# Substitutions in a minibinder against a Prevent-host-death family protein

The target was a Prevent-host-death family protein from Sphingobacteriaceae.

Target sequence: MEKVMETQFVTDATGTPVRVIMDYQDYVKIAEQLHLPLTATTTVKERNPLDWYSLTESANSILNGLVALASRETRKEQNKPNPDQKRIEGLGKLRKEVIEALNDNENFSSQERMEHVIEKYSPILLAEKKKLQF

Starting binder sequence: MERMMRRLERLERRLDRYARQGNEEAVQYRGFARRFLAQMRAAIREGYGEDVEQALVREGELLARLVEEALRRMS

A model of the two together, with the target as the first chain:
């Protein structure tokens, strides 16, 4: 009885094979014949639902933090003896923009969109927090 | 927002029981639940407003469903 190596091919849109799927024991035999290292393996991490949720948590935390900060700093400025109206206006514009981002479902529609939110607003939150240290 | 907080507090207590038994997945989920509850408590304490509270309720629903699914796997 003859043994046949079972392989499967993944093709691109033109029908050209670009990836092969084979039995691991067959891969080991080939690797040993070619003197390839068997300890250099690529593993595919199983998707964890919390990895996706972690992006949702991060994006919401940044946006909620900005809303909270803008609201708090507006109140503090309004309570000063001589309030800076330009700062109050700037905080108001920031708060409005961030609330619009929170309510825009497209911002949370994909990993790419949530990463964009984090990249855009994380530096803004950090910059505003630094202003409060002095 | 109080209903969501009570729901997540109950779920966190269930996660805590499994985490104390050494369940690593429960430890991970408990961390997310505890952080989220801290955010909800801060929003109430500091009066962040209805827009933030609505956003927290939406996020809380997602987290609660994930935790419930994880608890079913643990039982």

Every statement about binding rests on a predicted interface, with structures and outcomes alike computed rather than measured.

## Round 1: Q28Y

Q28Y, in the binder's second helix, was predicted to be strongly deleterious. Gln28 had rested against target Leu50, whereas the tyrosine variant could not be placed reliably on the target. The ring may have been too bulky for this spot. The starting design remained the reference.

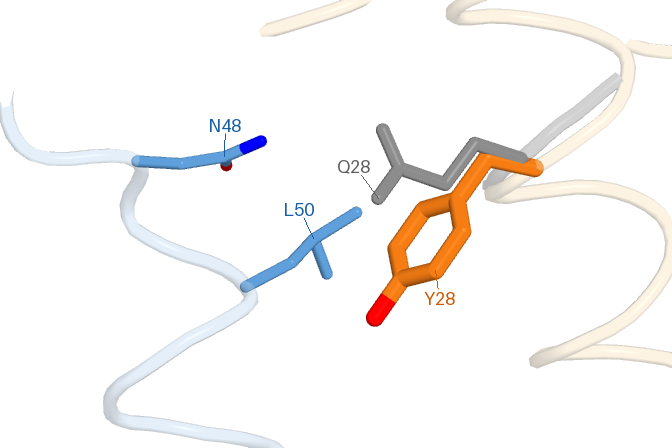
Q28Y overlaid on the reference pose near target Asn48 and Leu50, with the old side chain gray, the new one orange and target residues blue. Dashes in these pictures mark polar contacts in a single prediction; the text goes by what most predictions agree on, which may be fewer bonds.

## Round 2: A55L

With A55L in the third helix, the design was far less likely to bind, by the model. Ala55 had only grazed target Asn64 and Leu102, yet leucine left no dependable binding pose. A small side chain may be what lets this helix approach the target closely.

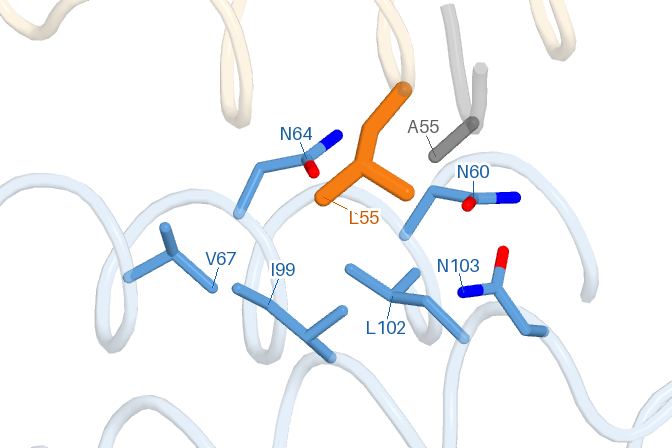
A55L with target Asn64, Val67, Ile99 and Leu102.

## Round 3: Y29V

The modelled interface deteriorated sharply with Y29V, in the second helix. Tyr29 had lain against target Leu50, and with valine the model found no convincing arrangement. Valine probably lacked the reach and surface of the aromatic ring.

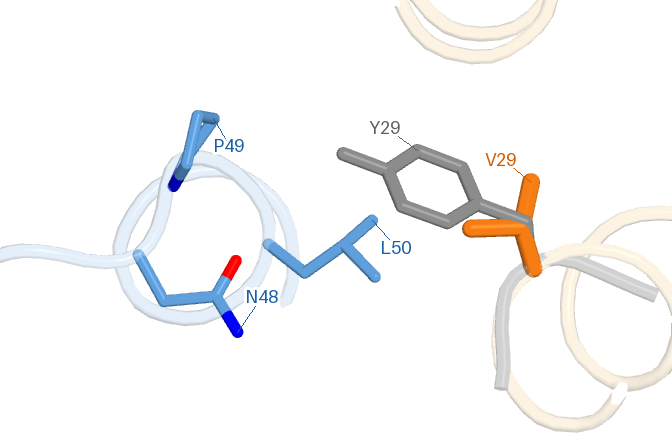
Y29V superimposed on the reference pose, beside target Asn48, Pro49 and Leu50.

## Round 4: Q39R

Q39R, in the second helix, was predicted to be beneficial. Gln39 had merely brushed target Glu57 and Ser61. Arginine packed against target Asn60 and Ser61 and hydrogen-bonded to Ser61 and Asn64, plausibly because its longer side chain brought several donors within reach.

Elsewhere, binder Tyr48 gained a backbone hydrogen bond to target Arg95, while binder Val52 lost its packing against target Asn64. This variant became the reference.

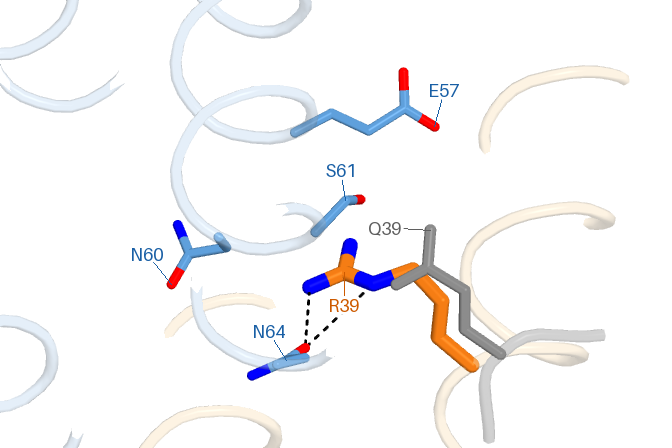
Q39R among target Glu57, Asn60, Ser61 and Asn64.

## Round 5: E59H

The third-helix substitution E59H was predicted to be harmful. Glu59 had hydrogen-bonded to target Tyr53 and packed against Tyr53 and Asn60. Histidine instead bonded to Asn60 and touched both it and target Phe108.

Binder Arg39 also gave up its bonds to target Ser61 and Asn64 for a salt bridge with Glu57. The disrupted polar network may have outweighed new packing by binder Arg35 and Tyr48.

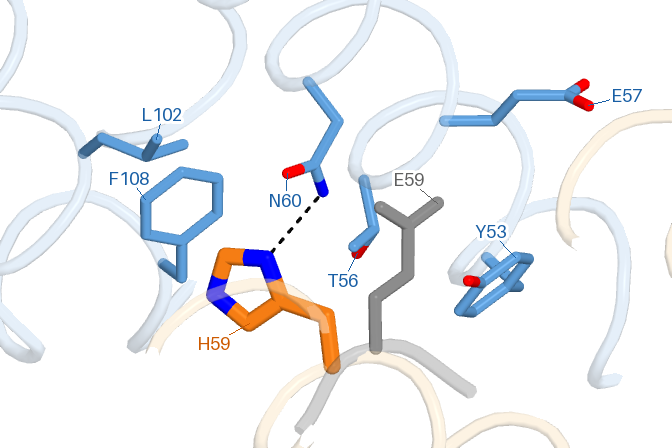
E59H with target Tyr53, Glu57, Asn60 and Phe108.

## Round 6: R39T

R39T made binding much less likely, by the model. Threonine kept none of arginine's contacts with target Asn60, Ser61 and Asn64, and the backbone bond from binder Tyr48 to target Arg95 disappeared too. Although threonine can form hydrogen bonds, it was presumably too short to span the gap.

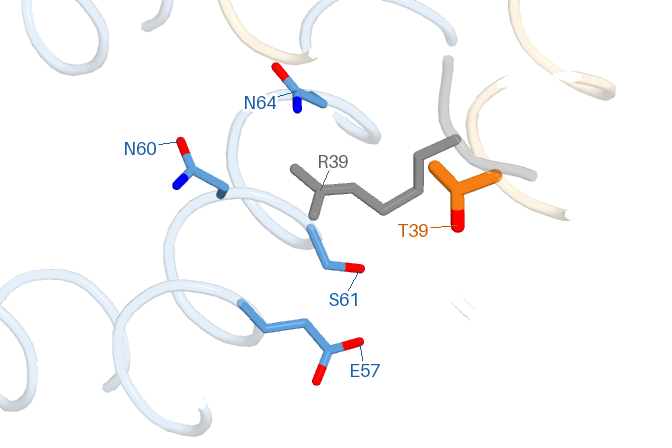
R39T beside target Asn60, Ser61 and Asn64.

## Round 7: Y29W

The modelled interface improved greatly with Y29W. Where tyrosine had packed only against target Leu50, tryptophan covered Pro49, Leu50 and Tyr53. Binder Arg35 and Val52 also gained packing against target Glu57 and Ile99, respectively.

Together with the valine result, this suggested that the patch favors a broad aromatic face that buries more nonpolar surface. The reference now carried Y29W/Q39R.

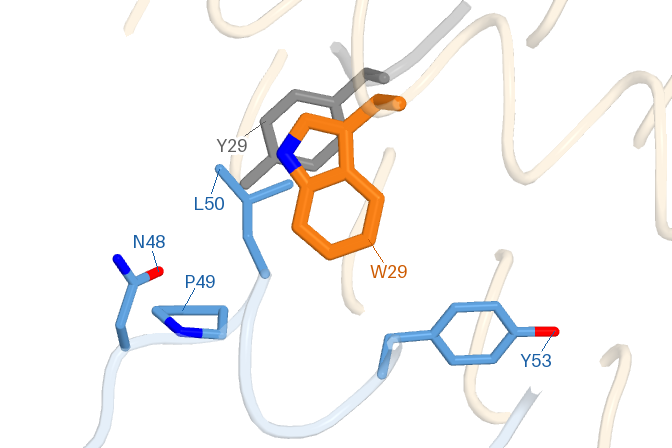
Y29W with target Pro49, Leu50 and Tyr53.

## Round 8: L62E

L62E, in the third helix, was predicted to be neutral. Leu62 had skimmed target Trp52, Tyr53 and Thr56, while glutamate formed a hydrogen bond with Trp52. The cost of stripping water from a charged group may have cancelled that gain. The reference kept leucine.

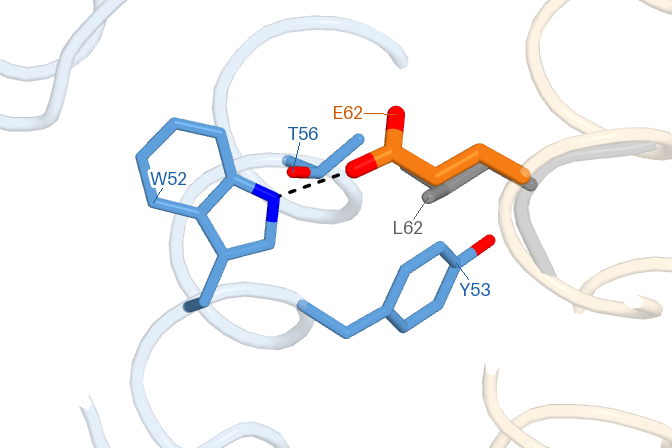
L62E next to target Trp52, Tyr53 and Thr56.

## Round 9: L62R

At the same position, L62R was predicted to be deleterious. Arginine replaced leucine's marginal contacts with similarly faint ones to target Thr56 and Phe108. These contacts did not explain the decline, although the comparison with glutamate hinted that positive charge or extra length fitted poorly here.

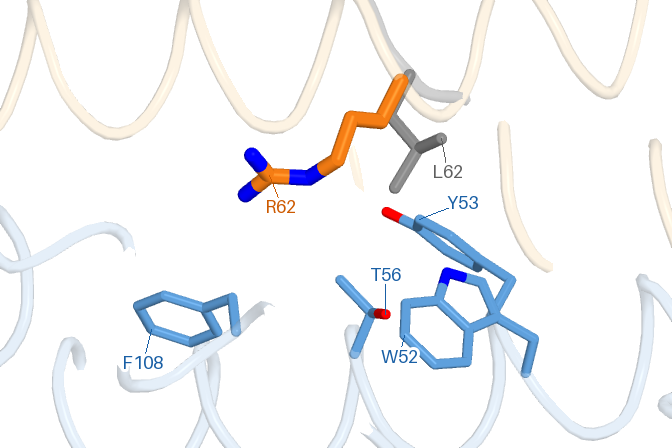
L62R near target Trp52, Tyr53, Thr56 and Phe108.

## Round 10: Y48W

Y48W, in the loop between the second and third helices, was predicted to be helpful. Tyr48 had leaned on target Val67 and Ala68. Tryptophan lay against Asn64 and Ala68 instead and preserved the backbone hydrogen bond to target Arg95. The larger ring may have fitted this stretch of target helix more closely. Y29W/Q39R/Y48W became the reference.

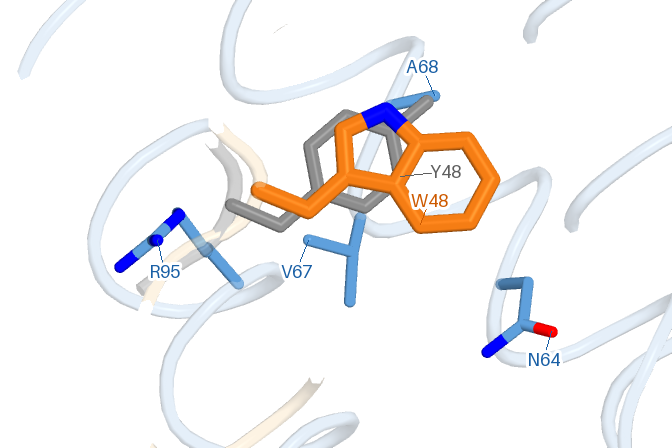
Y48W with target Asn64, Val67, Ala68 and Arg95.

## Round 11: R39H

With R39H, the modelled interface deteriorated severely. Histidine still touched target Ser61 but lost arginine's hydrogen bonds to Ser61 and Asn64, probably for lack of reach. Binder Val52 and Ala55 also stopped packing against target Leu102. New contacts from binder Glu46 to target Arg75 and from binder Leu62 to target Tyr53 did not compensate.

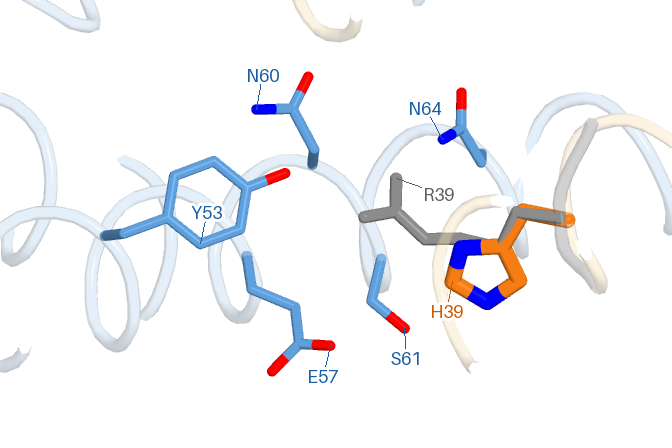
R39H among target Glu57, Asn60, Ser61 and Asn64.

## Round 12: L66A

L66A, in the third helix, left the design less likely to bind, by the model. Leu66 had pressed against target Tyr53, whereas alanine made no lasting contact, and binder Glu59 lost its packing on that ring as well. Leucine's bulk likely helped enclose the tyrosine.

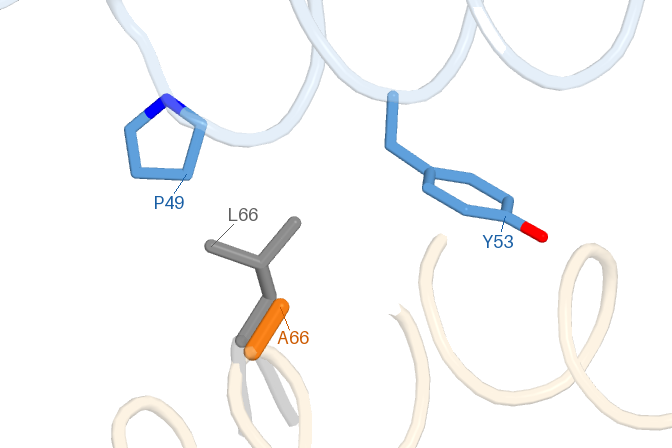
L66A beside target Pro49 and Tyr53.

## Round 13: E25V

E25V, early in the second helix, was predicted to be harmless but brought no gain. Glu25 had scarcely reached target Leu50, and valine made no consistent contact, as might be expected at the rim of an interface. Glutamate stayed in the reference.

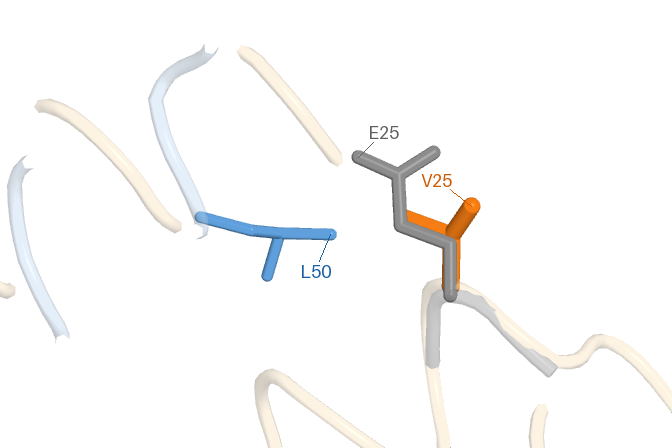
E25V near target Leu50.

## Round 14: L56F

The modelled interface fared about the same with L56F, in the third helix. Phenylalanine turned leucine's glancing contact with target Asn64 into real packing, and binder Arg58 gained a hydrogen bond to the backbone of target Leu102.

However, binder Trp48 lost its backbone bond to target Arg95, and binder Val52 no longer packed against target Val67. Gains and losses apparently balanced, and the substitution was not kept.

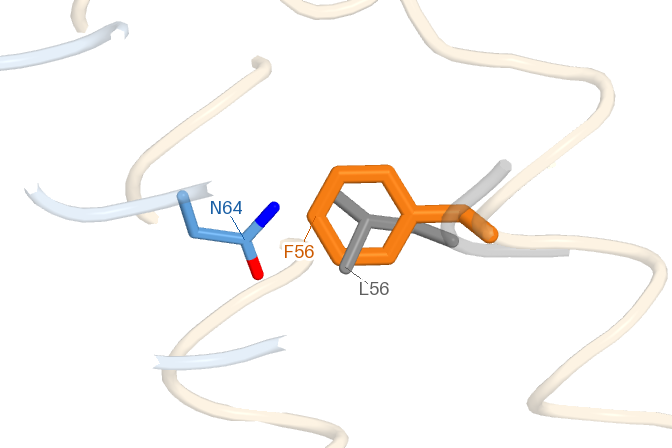
L56F next to target Asn64.

## Round 15: E25I

E25I was predicted to be neutral and was not carried forward. Like glutamate, isoleucine only brushed target Leu50. As with valine, the position seemed too peripheral for a hydrophobic side chain to bury much surface.

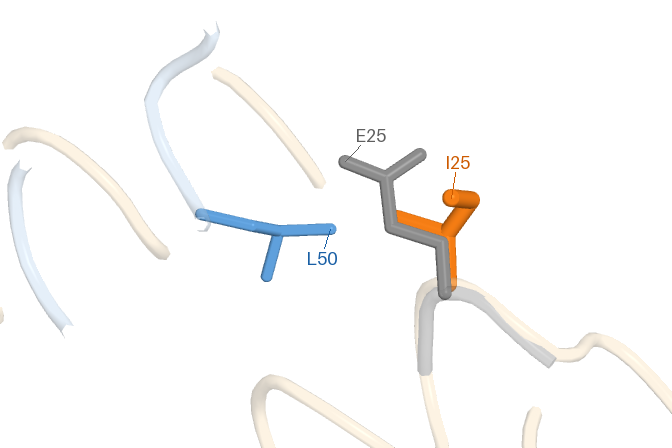
E25I with target Leu50.

## Round 16: R39I

R39I was predicted to be very harmful. Arginine had hydrogen-bonded to target Ser61 and Asn64, while the isoleucine variant yielded no trustworthy pose. Its shorter, nonpolar side chain cannot form such bonds, which probably accounted for the result.

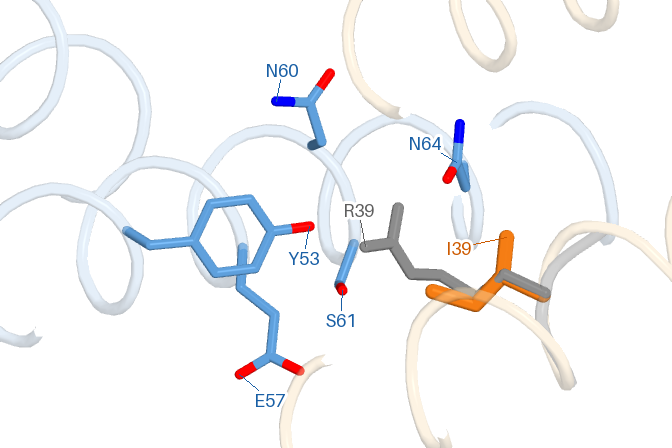
R39I overlaid on the reference pose, with target Glu57, Asn60, Ser61 and Asn64.

## The final design: Y29W/Q39R/Y48W

The best design in the series carried Y29W/Q39R/Y48W. Its interface was predicted with confidence, and by the model it was far more likely to bind than the starting design.

Final binder sequence: MERMMRRLERLERRLDRYARQGNEEAVQWRGFARRFLARMRAAIREGWGEDVEQALVREGELLARLVEEALRRMS

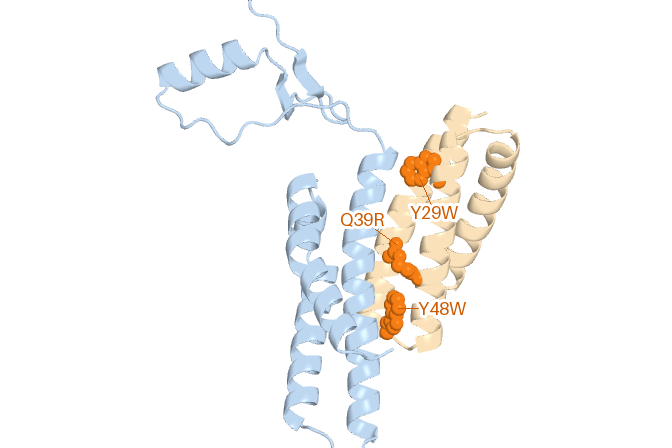
The whole final complex, with the target pale blue, the binder pale orange and the Y29W/Q39R/Y48W side chains as orange spheres.

## What this target wants from a binder

The predictions favored large nonpolar side chains around target Pro49, Leu50 and Tyr53, notably tryptophan at binder position 29 and leucine at 66. Binder Phe32 and Leu63 packed there too, though neither was varied. In the binder's loop, tryptophan at 48 was preferred over tyrosine.

The target's polar groups called for specific partners. The model favored a long hydrogen-bond donor, arginine, at binder position 39 to reach target Ser61 and Asn64, and glutamate at 59 to bond with target Tyr53.

The predictions argued against tyrosine in place of binder Gln28, leucine in place of Ala55, smaller side chains at 29, 39 or 66, histidine at 59 and arginine at 62. Hydrophobic residues at 25 made little difference, and an added contact at 56 or 62 was not enough to improve the modelled interface.